Q: The site on this target, the transcriptional regulatory protein ZraR from Planctomycetota, mixes greasy side chains with charged and polar ones. How does a minibinder cover the first kind while giving the second partners as good as the water they lose?

The target is: MKEKILVIDDIENIAFIVKTILSREGYDVTTAYGYYDAREKMAGTDFDLVFTDLDFGEDKTGIDVLKEVKKTDPTCPVIINTGNTDYMIASDAKLFGAYDYMSKPVEQKRLVHTVRMALSHRAMSGDNANTDVYRERYKTGALIT

The starting binder, 83 residues long, is: SKFEEYKRQIKELFKEVKGLEKELIEKYGKNKKAKKKRKLLVGQLRLFIENKDFSDSEKEGAVKFLKRLKKSMKELIEELKNQ

A: It starts by using two helices and the loop between them. From helix 2, binder L40 rests on target K104, L47 on target I17 and V106, and Q44 touches target I14 while hydrogen bonding to N13. Binder N51, loop residue D53 and E58 of helix 3 gather around target R24. Further along helix 3, binder F65 covers target N13, F16 and I17, and R68 meets target E12 and N13. Nothing here is measured; every structure and every effect on binding is a model's prediction.

Q: Take binder edit K35→Q. Would you keep this mutant or drop it?

A: Keep it; predicted binding improves. Position 35 is in helix 2, and neither lysine nor glutamine makes lasting contact with the target, so the contacts don't explain the gain. Removing a charge from a lysine-rich stretch may ease repulsion within the helix. This is now the best design so far.

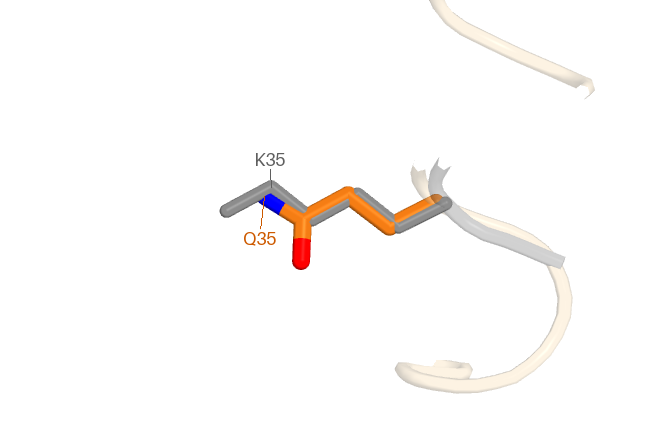
K35→Q, with no target residue near enough to draw; close-ups show the old side chain in gray, the new in orange and target residues in blue. These views use one predicted model apiece and draw its polar contacts as dashes; a bond that most other predictions lack is treated as absent in the text.

Q: What is the net effect of adding N51→Q?

A: A net gain in predicted binding, and the edit carries forward. The asparagine in helix 2 hydrogen bonds to target Q108 and, through its backbone, to R24. Glutamine keeps both bonds, adds another to R24 and leans on target I17. Its extra methylene probably lets it cover some greasy surface while placing its amide among polar partners.

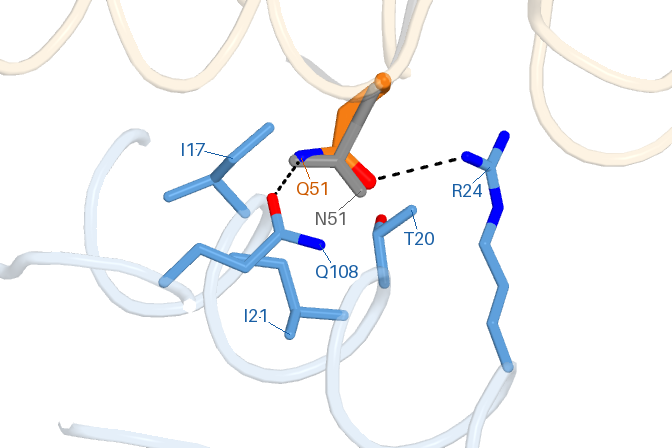
N51→Q beside target I17, T20, I21, R24 and Q108.

Q: Is binding gained or reduced with K36→H, K39→R and V42→L together?

A: Gained, in the prediction, so all three helix 2 edits join the best design so far. Arginine at 39 lies against target P105, which the lysine only grazed. Histidine at 36 gives up the lysine's hydrogen bond to the backbone of target G83 and hardly reaches that residue. Position 42 stays off the target, though leucine generally suits a helix better than valine. No single edit can be given the credit.

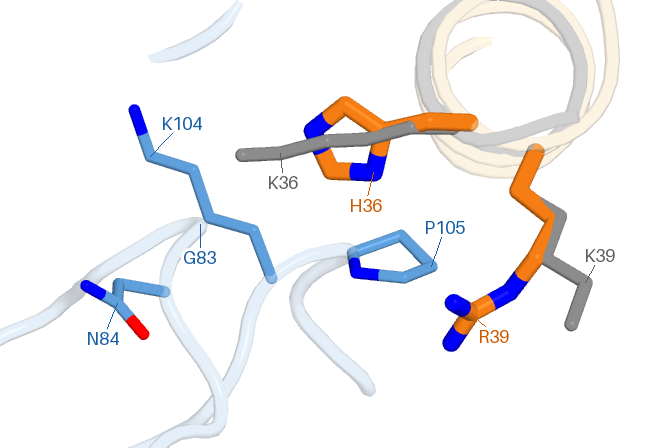
K39→R and K36→H near target G83, N84, K104 and P105.

Q: How does R68→Y stack up against the best design so far?

A: Behind it on predicted binding, so arginine stays. From helix 3, the arginine touches target E12 and N13, forming a salt bridge with the first and a hydrogen bond with the second. Tyrosine retains only the packing against N13. A bulky, rigid ring may fit this polar edge poorly.

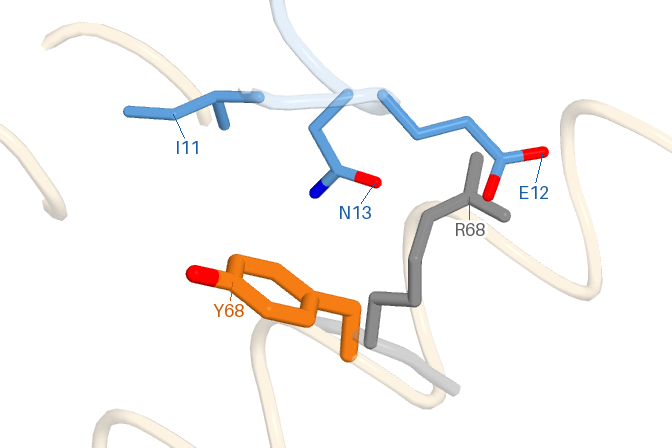
R68→Y next to target I11, E12 and N13.

Q: Would you keep or drop a mutant with Q51→F, F65→L and R68→L?

A: Drop it; predicted binding suffers badly. Phenylalanine at 51 spreads over target I17, T20, I21 and R24 but loses the side-chain hydrogen bonds to R24 and Q108. Leucine at 65 reaches the same residues as the ring it replaces, while leucine at 68 loses the polar links to target E12 and N13. Elsewhere, binder Q44 picks up target I17 and binder L47 leaves target Q108. Trading polar partners for grease may be the cost, but the three edits can't be separated.

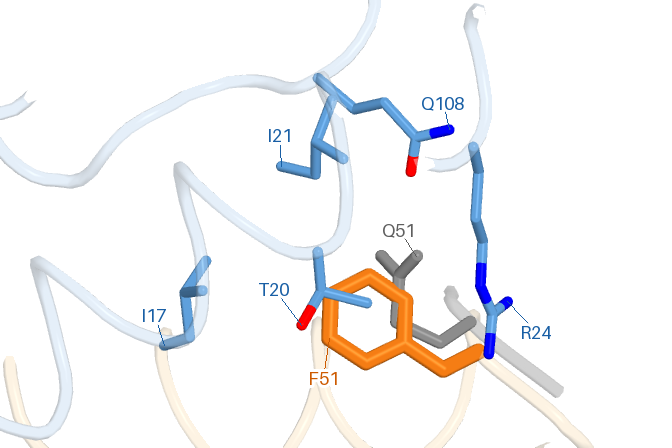
Q51→F among target I17, T20, I21, R24 and Q108.

Q: What is the net effect of Q44→L alone?

A: A large net loss in predicted binding, so it is discarded. The glutamine in helix 2 hydrogen bonds to target N13 and touches I14. With leucine, the binder has no reliable placement on the target. Leucine is similar in size but has no amide, which suggests that N13 needs a polar partner here.

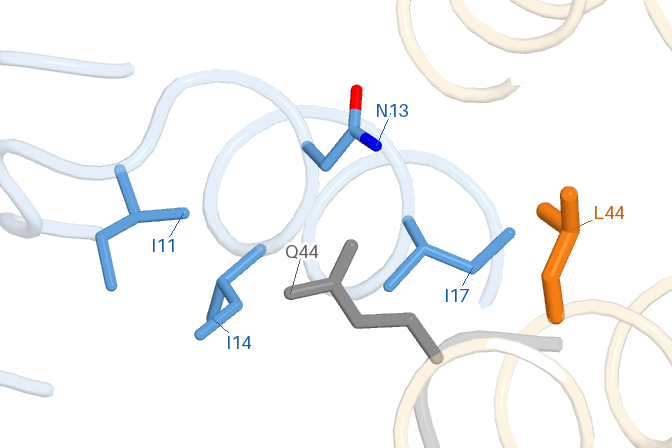
Q44→L laid onto the earlier design's pose, with target I11, N13, I14 and I17.

Q: Is binding gained or reduced with A62→Y?

A: Reduced, by the prediction, and alanine stays. In helix 3 it just brushes target F16, whereas tyrosine presses on both F16 and T20, and binder E58 also reaches T20. But binder Q51 loses its contact with target I17 and its backbone bond to R24, and binder F54 comes off target F16. The ring seems to make room for itself at its neighbors' expense.

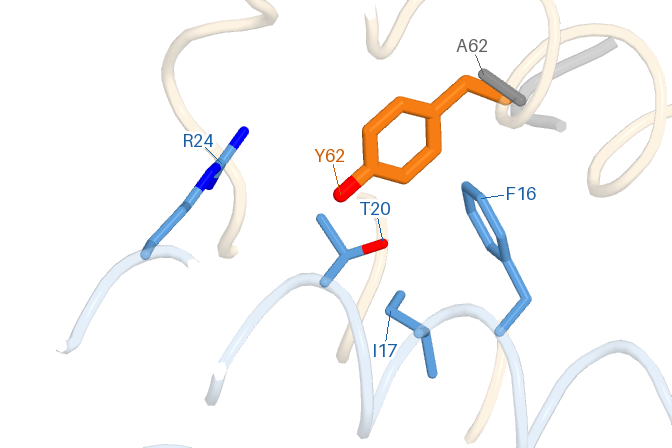
A62→Y facing target F16, I17, T20 and R24.

Q: How does R68→Q compare with the best design so far?

A: Roughly level in predicted binding, so it isn't adopted. Glutamine keeps only the packing on target N13, and binder Q44 slips off target I14. The salt bridge to target E12 therefore looks dispensable. Since tyrosine loses the same bonds and fares worse, its trouble more likely lies in the ring itself.

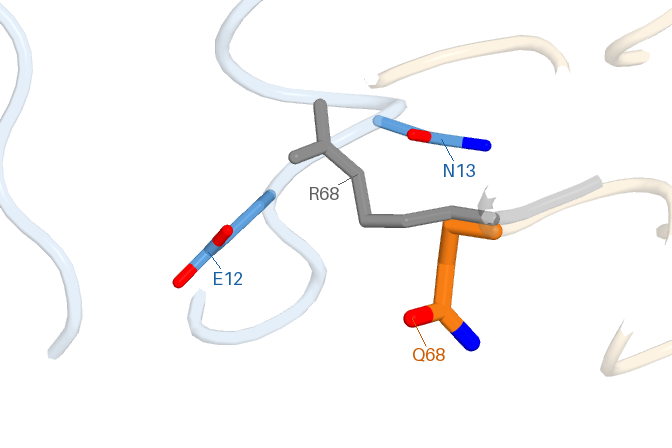
R68→Q alongside target E12 and N13.

Q: Keep or drop H36→Y, Q44→T and L69→R, made together?

A: Drop them; predicted binding suffers heavily. No dependable pose emerges, so there are no new contacts to read. Beforehand, binder H36 only skims target G83, and L69 in helix 3 only skims target N13. Threonine may be too short to replace Q44's bond to N13, which would fit the leucine result, but the other edits could contribute.

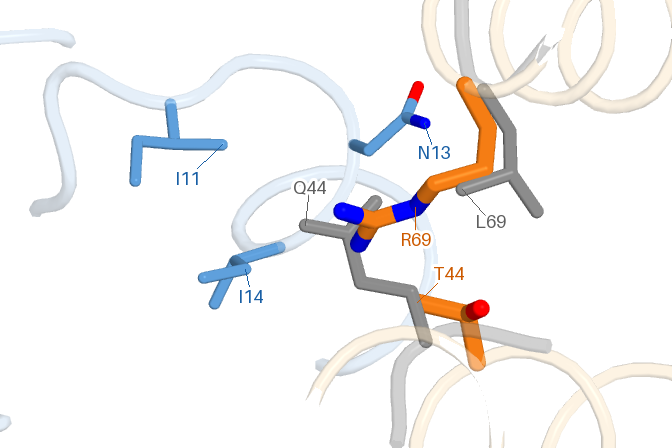
Q44→T and L69→R laid onto the earlier design's pose, near target I11, N13 and I14.

Q: What is the net effect of combining L47→V, D53→L and F54→L?

A: A large net loss in expected binding, and none is kept. In the best design so far, binder L47 lies on target I17, V106 and Q108, while in the loop D53's backbone bonds to target R24 and F54 rests on target F16. The mutant docks differently: valine meets target I63, D64, K67 and F96, and neither loop leucine holds a contact. Shrinking two hydrophobic side chains while changing the loop may undo the original fit, though no edit is isolated.

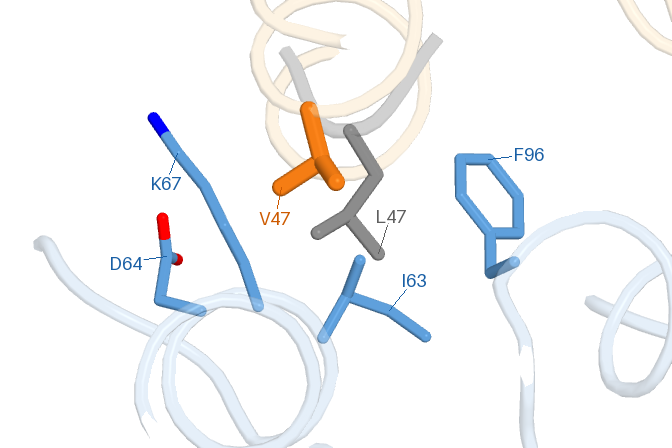
L47→V with the old binder laid onto the new pose, by target I63, D64, K67 and F96.

Q: Is binding gained or reduced with E58→W?

A: Sharply reduced in the prediction, so glutamate stays. From helix 3 it forms a salt bridge with target R24, and with tryptophan the binder finds no trustworthy position. This edit removes a charge and adds bulk, so either could be responsible.

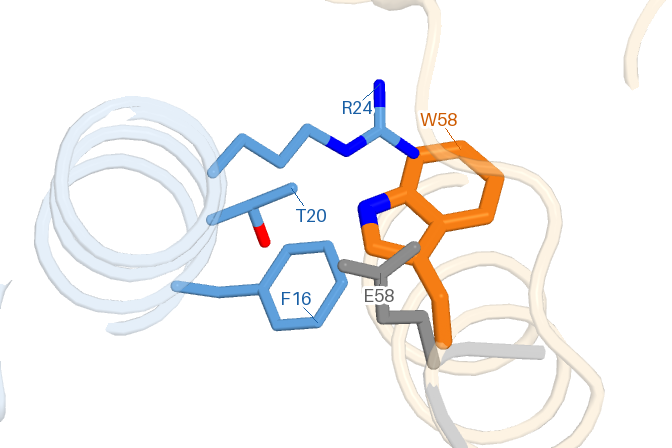
E58→W laid onto the earlier design's pose, with target F16, T20 and R24.

Q: How does E58→Q stack up against the best design so far?

A: Far behind it on predicted binding, and it is set aside. The salt bridge to target R24 is gone, and the binder shifts to another pose in which the glutamine touches target L95. Glutamine is nearly the same shape as glutamate, so the two mutants at 58 together point to the negative charge as what holds this arrangement.

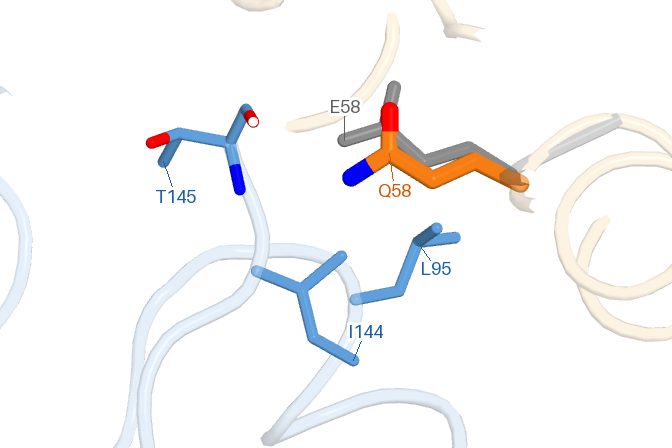
E58→Q with the old binder laid onto the new pose, near target L95, I144 and T145.

Q: Would you keep L47→H, Q51→M and G61→I as a set, or drop them?

A: Drop them; predicted binding falls a long way. Histidine at 47 still touches target I17 and bonds to the backbone of V106, but no longer packs against V106 or Q108. Methionine at 51 covers target I17 and T20 and keeps the backbone bond to R24, yet loses the amide's bonds to R24 and Q108. Isoleucine at 61, in helix 3, presses on target F16, which glycine scarcely reached. Binder F54 leaves that ring, and binder L40 leaves target P105. Putting a polar group on a greasy spot and grease on a polar one may both hurt, but the blame can't be divided.

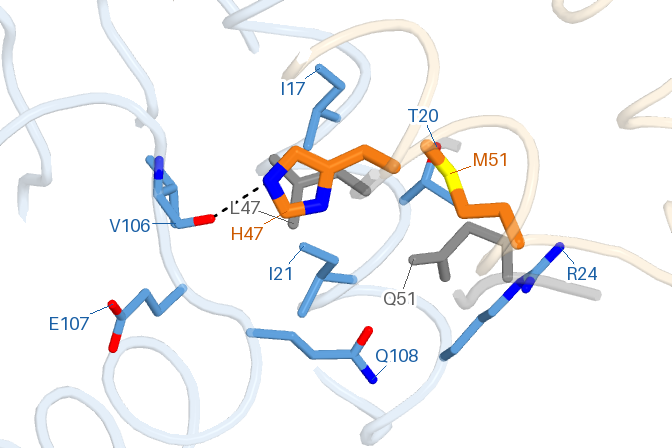
Q51→M and L47→H among target I17, T20, I21, R24, V106, E107 and Q108.

Q: What is the net effect of R68→N?

A: No net effect is predicted, and arginine remains. Asparagine hydrogen bonds to target N13 but loses target E12, which pairs with binder K64 instead. That may compensate, although glutamine stays level without any such help.

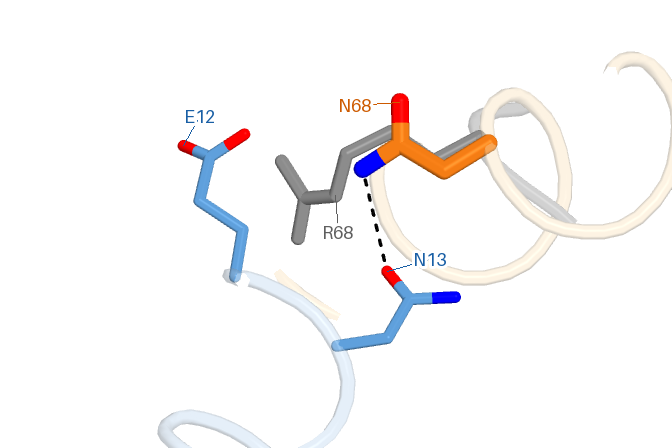
R68→N beside target E12 and N13.

Q: Is binding gained or reduced with E50→Y, F65→L and L69→H?

A: Greatly reduced, according to the prediction, so all are left out. The mutant has no credible pose. Beforehand, binder E50 in helix 2 and L69 make only glancing contact with target Q108 and N13 respectively, while F65 covers target N13, F16 and I17. Both mutants containing F65→L fare badly, which makes that edit a suspect, but it never appears alone.

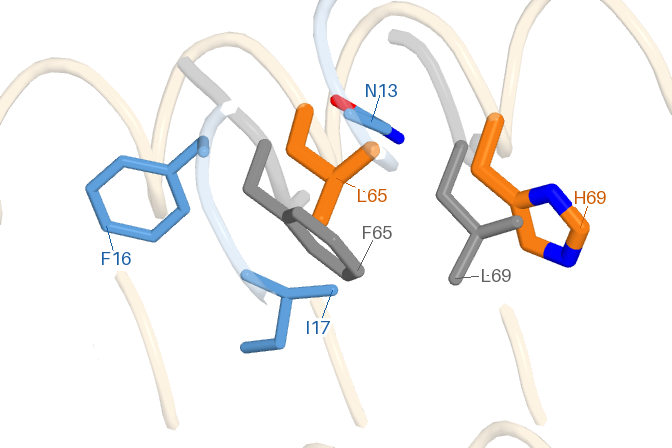
F65→L and L69→H laid onto the earlier design's pose, with target N13, F16 and I17.

Q: How does R39→V compare with the best design so far?

A: Roughly level on predicted binding, so it isn't carried forward. Valine sits against target P105 just as arginine does. Proline offers a nonpolar ring, so a little hydrocarbon seems to be enough here, with no need for a charge.

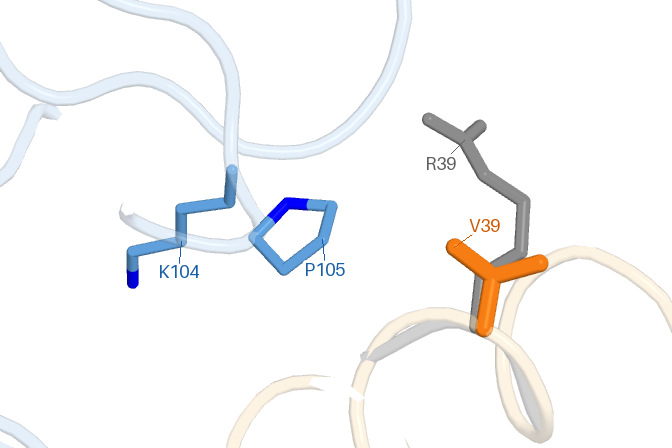
R39→V next to target K104 and P105.

Q: Would you keep S55→V or drop it?

A: Either way; predicted binding doesn't shift, and serine stays. Both side chains sit in the binder's loop and only brush target R24, probably too lightly for their chemistry to matter.

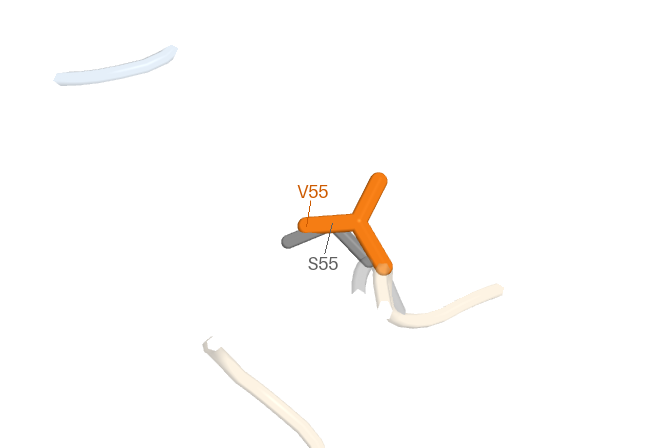
S55→V, with no target residue close enough to draw.

Q: Which design comes out best overall?

A: The one carrying K35→Q, K36→H, K39→R, V42→L and N51→Q. Its predicted binding is far better than the start's, and its interface is modelled with confidence.

Its sequence is: SKFEEYKRQIKELFKEVKGLEKELIEKYGKNKKAQHKRRLLLGQLRLFIEQKDFSDSEKEGAVKFLKRLKKSMKELIEELKNQ

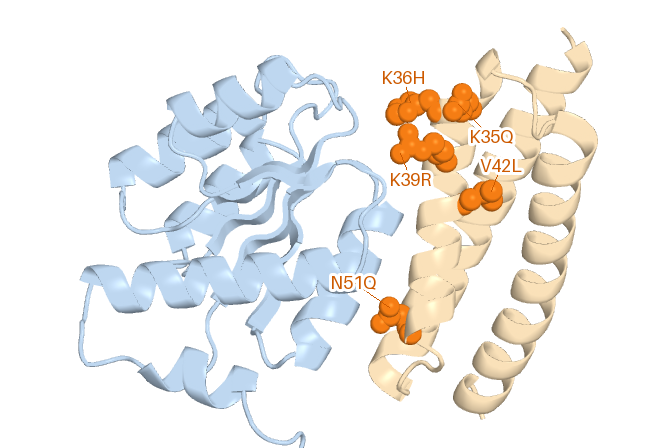
The whole final complex, with the target in pale blue, the binder in pale orange and the side chains that differ from the start as orange spheres.

Q: So what does this target want from a binder?

A: The predictions favor precise polar partners around a hydrophobic center. The clearest cases are a negative charge at binder 58 for target R24, a glutamine at 44 for target N13, and a glutamine at 51, long enough to touch target I17 while bonding to R24 and Q108.

For the center, they favor leaving binder L47 on target I17 and V106, F65 on target F16 and I17, and F54 on target F16, although these are only ever changed alongside other residues. The rim is more forgiving: binder 39 accepts arginine or valine, 55 serine or valine, and 68 arginine, glutamine or asparagine.

They weigh against neutralizing 58, making 44 greasy, and placing a tyrosine ring at 62 or 68. Extra packing on target F16 brings no predicted benefit in the mutants where it comes with the loss of existing contacts.